# Variants of a minibinder against an L,D-TPase catalytic domain-containing protein

Target, from Bacillaceae (possibly one domain of the protein): MKSVIGYNGFAGSKKEGDGKTPMGTFSFGTAFGSSAKPAGVTWPYKKTGAYDYWIDDTSSRDYNKWIHYKGNPQKRWHSFERMNHPLYKYGISINYNTNPIIKGKGSAVFLHVWRGENSRTAGCTATAENNVRSILNWLDPKQNPRIFLGTPDYLEKL

Starting minibinder, 92 residues: MNVHKLYFGTKDYNLGLYENKDGKFVLIGFDKEKNEAFQVILKLNEEEFKEIREWKNRIFEILLKEKKTKEERKEAMELAYKLFDIVLKIIQ

Here is the predicted structure of the unmutated complex.
Amino acid sequence: MKSVIGYNGFAGSKKEGDGKTPMGTFSFGTAFGSSAKPAGVTWPYKKTGAYDYWIDDTSSRDYNKWIHYKGNPQKRWHSFERMNHPLYKYGISINYNTNPIIKGKGSAVFLHVWRGENSRTAGCTATAENNVRSILNWLDPKQNPRIFLGTPDYLEKL
Amino acid sequence: MNVHKLYFGTKDYNLGLYENKDGKFVLIGFDKEKNEAFQVILKLNEEEFKEIREWKNRIFEILLKEKKTKEERKEAMELAYKLFDIVLKIIQ
């Protein structure tokens, strides 16, 4: 099953590795990508390199953080995402479990480009490149943009 | 001014809806059966446009409250289903 929602659907109480998309209303974090910032984007954007990681190691003080690190990541973390990756041509983090960060509640929730019909996303949302570019151009730091992720039924449970 | 995006899933689709900078509603989505992503600027008459904007704004007004009544939560859910129904008719 392939979708812009994590392969196990939505979760009201997400855990690291459950393959579900968190439900709720969230702000956006830093936009990023292996490609140069698209023309017209005013949102903060970080071009990724070989030393950029997002940490999903639940035992680490760095859990659910972007870390720039020139050393050997396998010696520092049990688990991590490499941010310089073809699936992350363009992306943006969604501020789930970021203030405060609670270890094990889920990490690395991104909206990013999916590579095609055979791809799976683990707790992330993915969409076609044009959709990601459209969202990045839509984002305005002056407007305090928000995203709701979930189902209509979840709105009743708030 | 807050700018909002609704994102929700159905059996057949994952859907995102937002108002772009030109004041038009854009539906982005993923058709689960066809395994295809899509993006559509919704073709809405004046009444439909006003209704969808009003429903979206009311949903987020409720979502962003610190305290919500049971009636407000039910209202937000019902408005989301109404919005969902119109969107599905457009893409069918």
């Amino acid at each position: 099953m392939k979708s812009v929602i994590g392969y196990n659907g939505f979760a009201g109480s997400k855990k690291e590795g459950d393959g579900k998309t968190p439900m709720g209303t969230f702000s956006f974090g830093t936009a990023f990508g292996s490609s140069a910032k698209p023309a017209g984007v005013t949102w903060p954007y970080k071009k990724t390199g070989a030393y950029d990681y997002w940490i999903d190691d639940t035992s680490s003080r760095d859990y659910n953080k972007w870390i720039h690190y020139k050393g050997n990541p396998q010696k520092r973390w049990h688990s991590f995402e490499r941010m310089n990756h073809p699936l992350y041509k363009y992306g943006i983090s969604i501020n789930y479990n970021t203030n405060p960060i609670i270890k094990g509640k889920g990490s690395a929730v991104f909206l990013h480009v999916w590579r095609g019909e055979n791809s799976r996303t683990a707790g992330c949302t993915a969409t076609a490149e044009n959709n990601v570019r459209s969202i990045l151009n839509w984002l305005d730091p002056k407007q305090n943009p928000r995203i709701f992720l979930g189902t209509p039924d979840y709105l009743e449970k708030l | 001014m807050n700018v909002h995006k609704l994102y929700f899933g159905t059996k057949d689709y994952n859907l995102g809806l937002y108002e772009n900078k030109d004041g038009k509603f854009v539906l982005i989505g993923f058709d689960k059966e066809k395994n295809e992503a899509f993006q559509v600027i919704l073709k809405l008459n004046e009444e439909e446009f006003k209704e969808i904007r009003e429903w979206k704004n009311r949903i987020f007004e409720i979502l962003l409250k610190e305290k919500k009544t049971k009636e407000e939560r039910k209202e937000a859910m019902e408005l989301a289903y109404k919005l969902f129904d119109i969107v599905l008719k457009i893409i069918q």

In the starting model, the binder's first strand paired with target strand R146–G150 through backbone hydrogen bonds. Neighbouring strands covered the target helix bearing N131, I135 and W138, while two binder helices met target F148 and the P152–L158 stretch. Every statement about binding rests on a prediction, and the structures, too, were computed rather than measured.

(1) N20Y and K21S made predicted binding far weaker than for the starting design. Binder K21 had hydrogen-bonded to the backbone of target N137 and rested on W138, a reach serine probably lacked. The variant had no reliable pose, however, and either mutation could have been responsible.

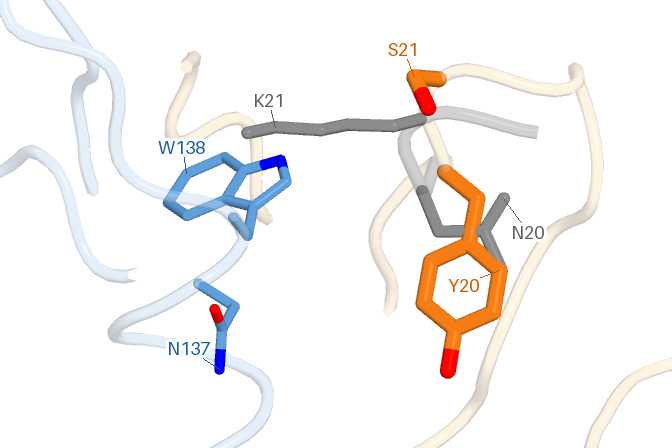
N20Y and K21S laid onto the earlier pose near target N137 and W138, with old side chains gray, new ones orange and target residues blue. In every panel, a dashed line is a polar contact in that particular model; some don't hold up in repeat predictions, and the text doesn't count them.

(2) I28F and F30Y had a positive predicted effect, and this variant became the working design. Binder F28 kept the contacts with target N131 and I135, perhaps covering them more fully with its ring. Binder Y30 stayed on target W114 but left K2, while binder Y18 gained contacts with target S134 and I135. Neither mutation was tested alone.

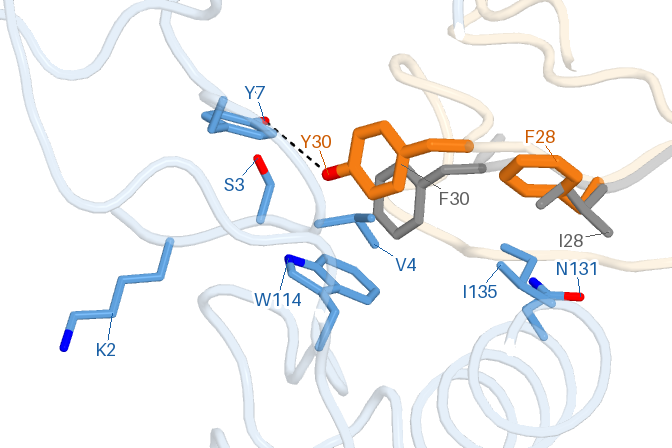
I28F and F30Y with target K2, W114, N131 and I135.

(3) With V3Y, H4Q and A37L, the variant was expected to be a far weaker binder. The original residues had touched target Q143, P145, R146 and W114. Leucine may have crowded target W114, but the new placement was too uncertain to tell.

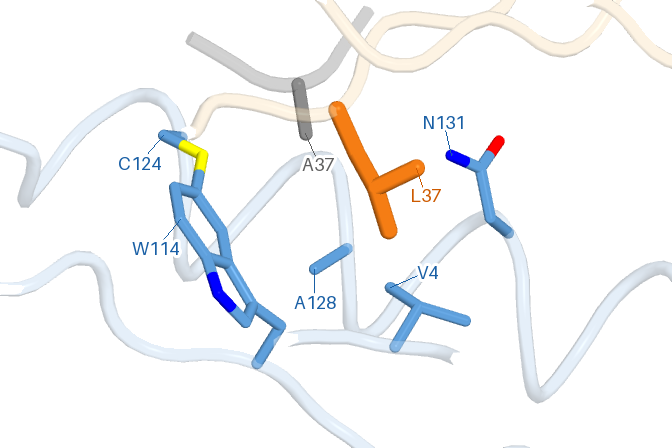
A37L laid onto the earlier pose near target W114 and A128.

(4) V3Y and Y18T strengthened predicted binding, and both were carried forward. Binder Y3 kept target Q143 but lost P145, while binder T18 exchanged target S134 and I135 for W138. These contacts did not clearly explain the gain, though the result suggested that V3Y alone had not caused the preceding loss.

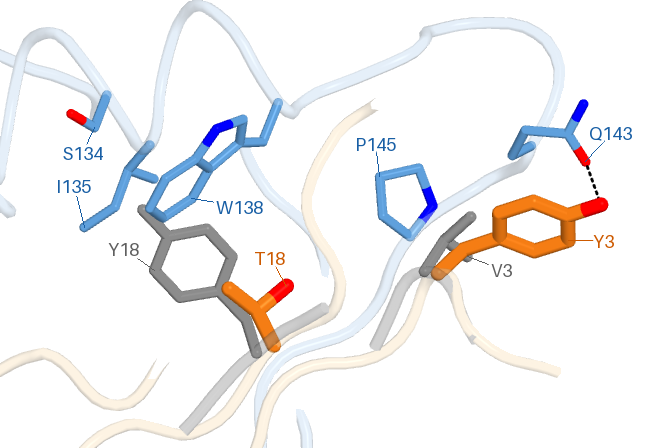
V3Y and Y18T with target S134, I135, W138, Q143 and P145.

(5) N14M and K21T left the design much less likely to bind, by the model. Binder N14 had touched target G6, and binder K21 had hydrogen-bonded to the backbones of target G40 and N137. Threonine was probably too short to do likewise, although no dependable complex emerged.

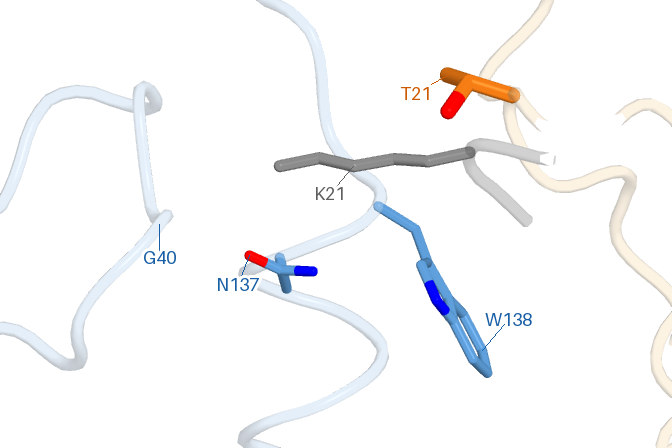
K21T laid onto the earlier pose near target G40, N137 and W138.

(6) For K21S and R73M, the predicted effect was strongly negative. Both removed long, basic side chains that had bonded to target backbone, at G40 and N137 for lysine and E156 for arginine. The pose was again unresolved. Every variant with a short residue at binder position 21 had fared badly, though always alongside another mutation.

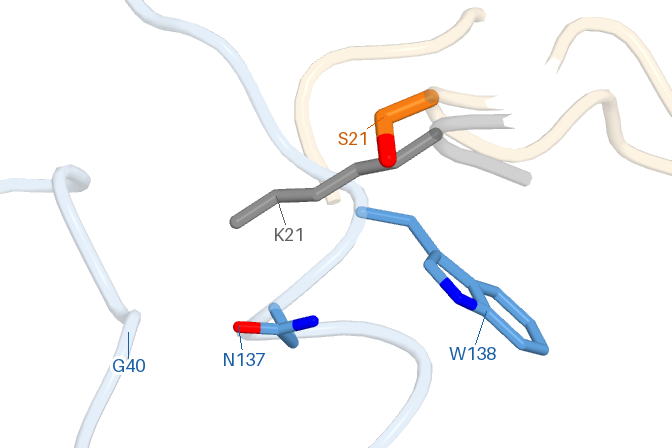
K21S laid onto the earlier pose near target G40, N137 and W138.

(7) K5M, T18Y and F84I gave stronger predicted binding and formed the new working design. Binder M5 kept the strand pairing and lay against target I135, W138 and I147, a nonpolar patch that plausibly suited methionine better than lysine. The restored binder Y18 also covered target I135 and W138, and binder I84 reached target P152, where phenylalanine had made no steady contact. The credit could not be divided among them.

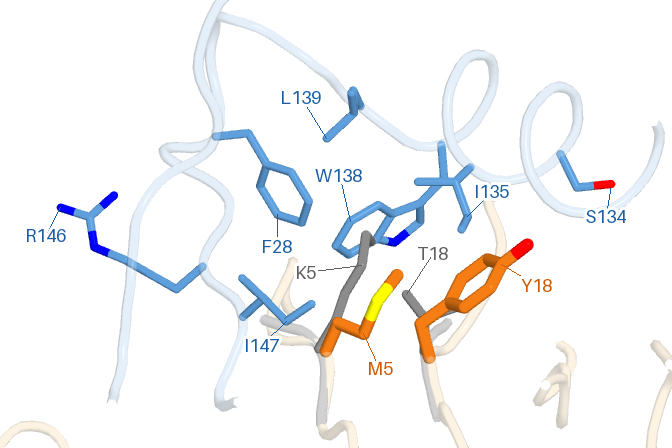
K5M and T18Y with target I135, W138 and I147.

(8) E19N, R73E and K74S left predicted binding about the same and were not kept. Binder N19 retained the backbone bond to target W138. Binder position 73 lost its hydrogen bond to target E156 while binder S74 gained one, possibly compensating.

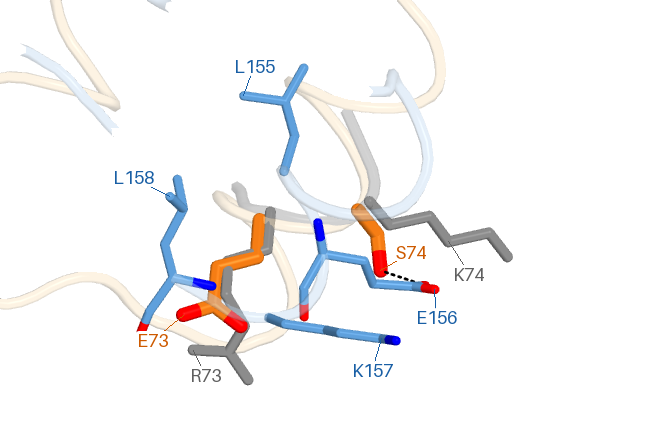
R73E and K74S with target E156 and L158.

(9) The variant carrying M5R and K68F was expected to be a weaker binder. Both positions kept their partners, but binder Y3 lost target W138, D140 and P145. Placing a charge against target I135 and I147 was a plausible cost, although binder F68, still on target L158, may have contributed.

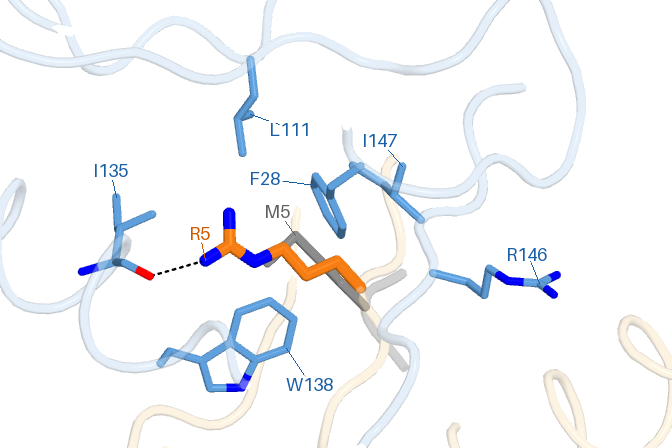
M5R with target I135, W138 and I147.

(10) Y3D and H4N were neutral in prediction, so the working design stood. Binder D3 gave up most of tyrosine's packing but hydrogen-bonded to target W138, and binder N4 bonded to the backbone of target R146. New polar contacts may have offset the lost ring.

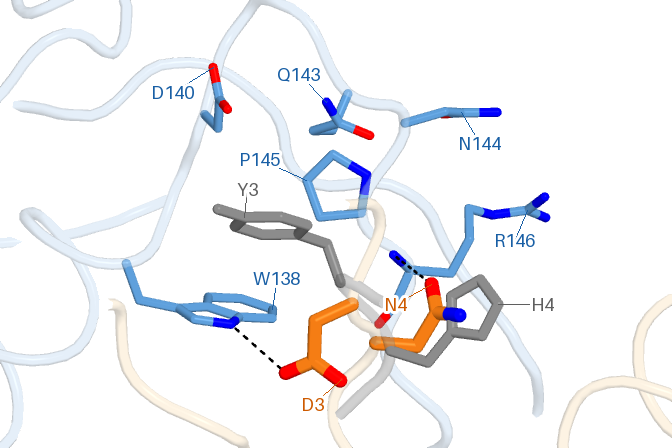
Y3D and H4N with target W138, P145 and R146.

(11) After K21H and F38P, predicted binding was essentially unchanged, and neither was retained. Binder H21 still lay on target W138 and bonded to its backbone instead of that of N137, suggesting that histidine could fill lysine's role. Proline, which has no amide hydrogen, lost the backbone bond to target N131 without evident cost.

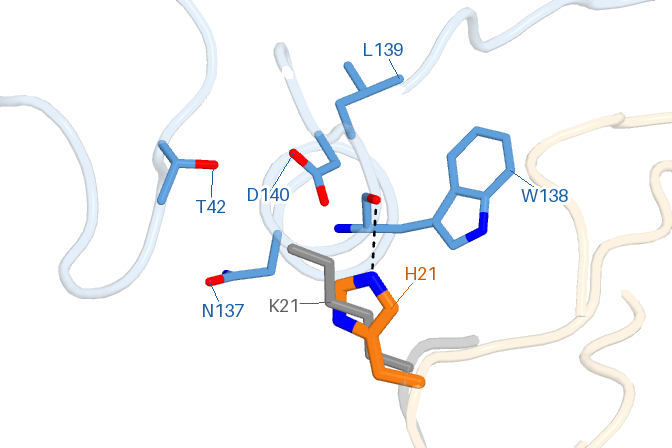
K21H with target N137 and W138.

(12) Y3K, E19I and Q39E made little predicted difference and were set aside. Binder K3 touched only target Q143, and binder E39 lost the hydrogen bond to target S134. Binder I19 preserved the bond to target W138, as befitted a main-chain interaction.

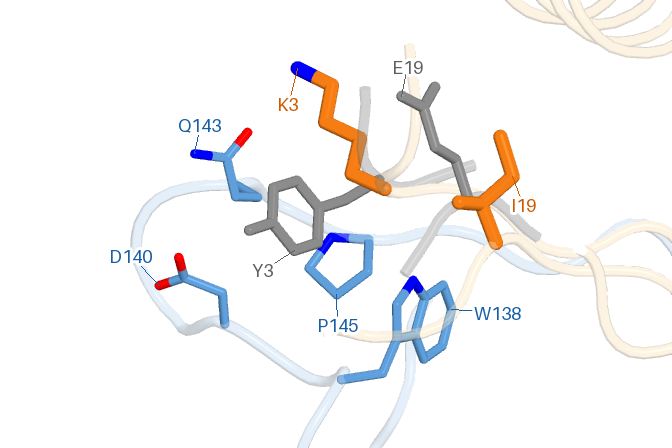
Y3K and E19I with target W138, Q143 and P145.

(13) With N14S and F28Y, the variant was about as likely to bind, by the model, and was not adopted. Serine lost the hydrogen bond to the backbone of target G6, apparently a dispensable one. Tyrosine covered target N131 and I135 as phenylalanine had.

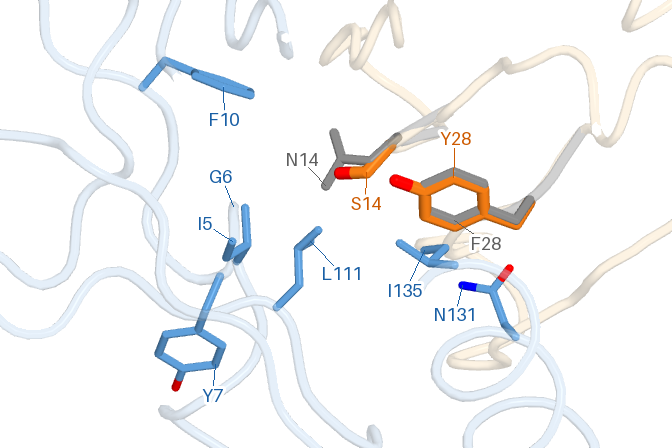
N14S and F28Y with target G6, N131 and I135.

(14) D12K, Q39E and M77K had no clear predicted effect, leaving the working design in place. Binder K77 added salt bridges to target D153 and E156, binder E39 lost its bond to target S134, and position 12 still made no steady contact. The salt bridges may have gained little because water competes for exposed charges.

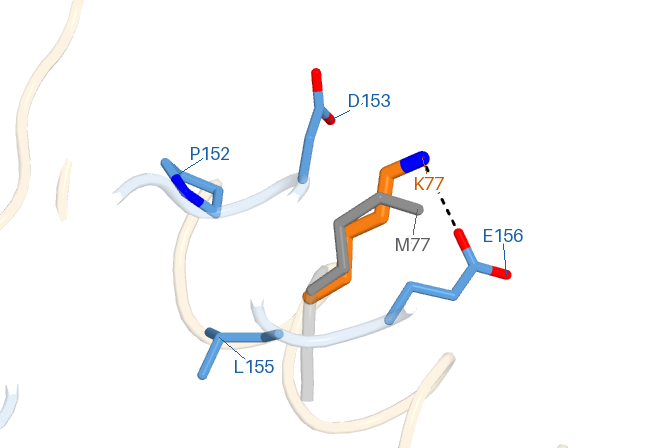
M77K with target P152, D153 and E156.

(15) Y30F and Q39R held predicted binding level and were not carried forward. Binder F30 stayed on target Y7 and W114, suggesting that the hydroxyl was unnecessary. Binder R39 kept a hydrogen bond to target S134 and also reached N130.

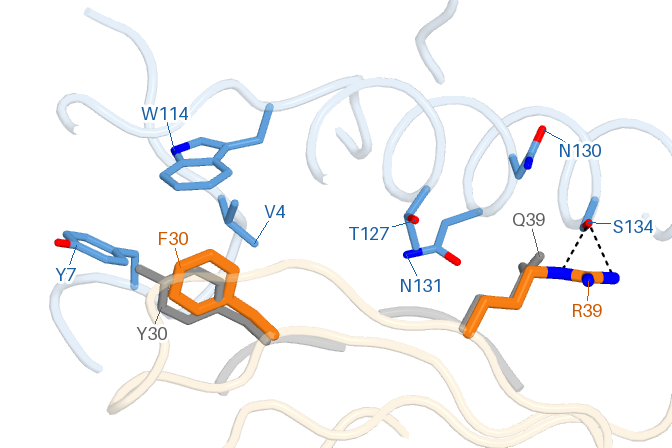
Q39R and Y30F with target Y7, W114, N130 and S134.

(16) The predicted effect of Y3G and E47K was negligible, and the working design remained. Glycine only grazed the surface that tyrosine had covered, but binder H4 picked up target P145 and R146, perhaps in compensation. Binder position 47 had no steady target contact before or after.

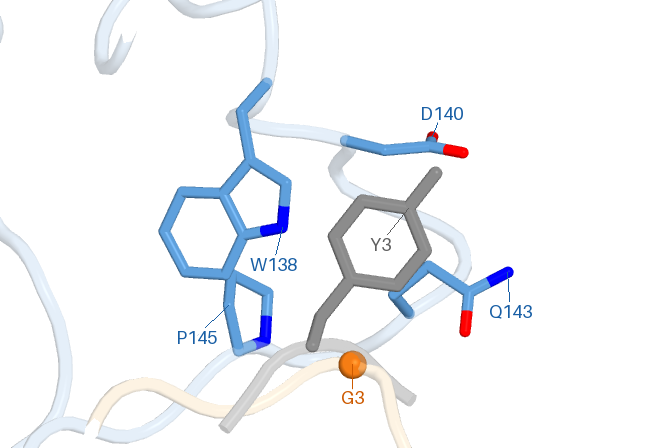
Y3G with target W138, D140, Q143 and P145.

(17) Y3G, F8L and M77S left predicted binding much as it was and were not kept. Binder H4 again gained contacts as position 3 lost them, and binder L8 retained only target F148. Binder S77 traded some packing for a hydrogen bond to the backbone of target P152. These positions appeared to tolerate smaller side chains.

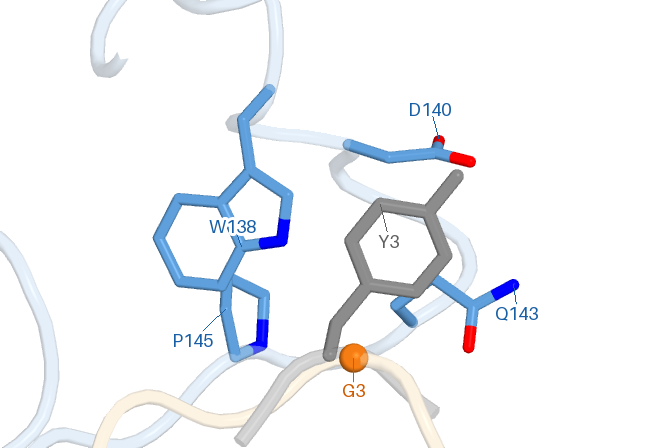
Y3G beside target W138, D140, Q143 and P145.

The best design overall was variant 7, which carried V3Y, K5M, I28F, F30Y and F84I. It had a confidently modelled interface and was expected to be a far stronger binder than the start.

Final sequence: MNYHMLYFGTKDYNLGLYENKDGKFVLFGYDKEKNEAFQVILKLNEEEFKEIREWKNRIFEILLKEKKTKEERKEAMELAYKLIDIVLKIIQ

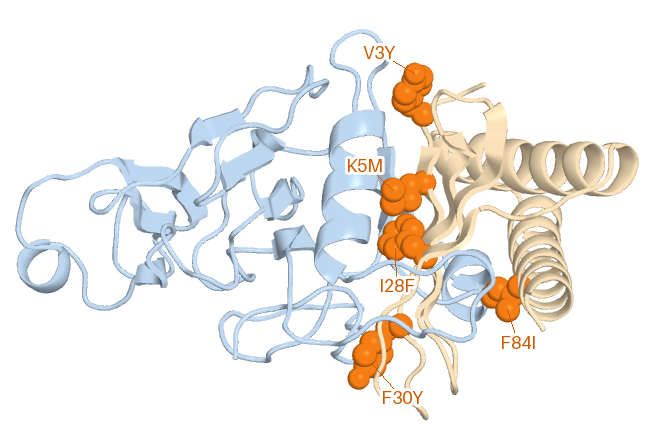
The whole final complex, with the target pale blue, the binder pale orange and side chains that differ from the start as orange spheres.

The predictions favored a binder whose first strand paired with target R146–G150, flanked by nonpolar packing. Around target I135 and W138, the preferred combination was methionine at binder position 5 with aromatic rings at 18 and 28, although threonine at 18 also appeared in an improved variant. Either phenylalanine or tyrosine served at binder position 30 against target W114. Binder F60, L63, A80 and I84 covered target F148, L155 and P152. At binder position 21, the predictions favored lysine or histidine, each able to reach the target backbone near W138.

Binder positions 3, 19, 39 and 77 accepted varied chemistry, and added salt bridges brought no evident benefit. The changes to avoid, each inferred from variants with several mutations, were serine or threonine at binder position 21, a positive charge at 5 and, more tentatively, extra bulk at 37.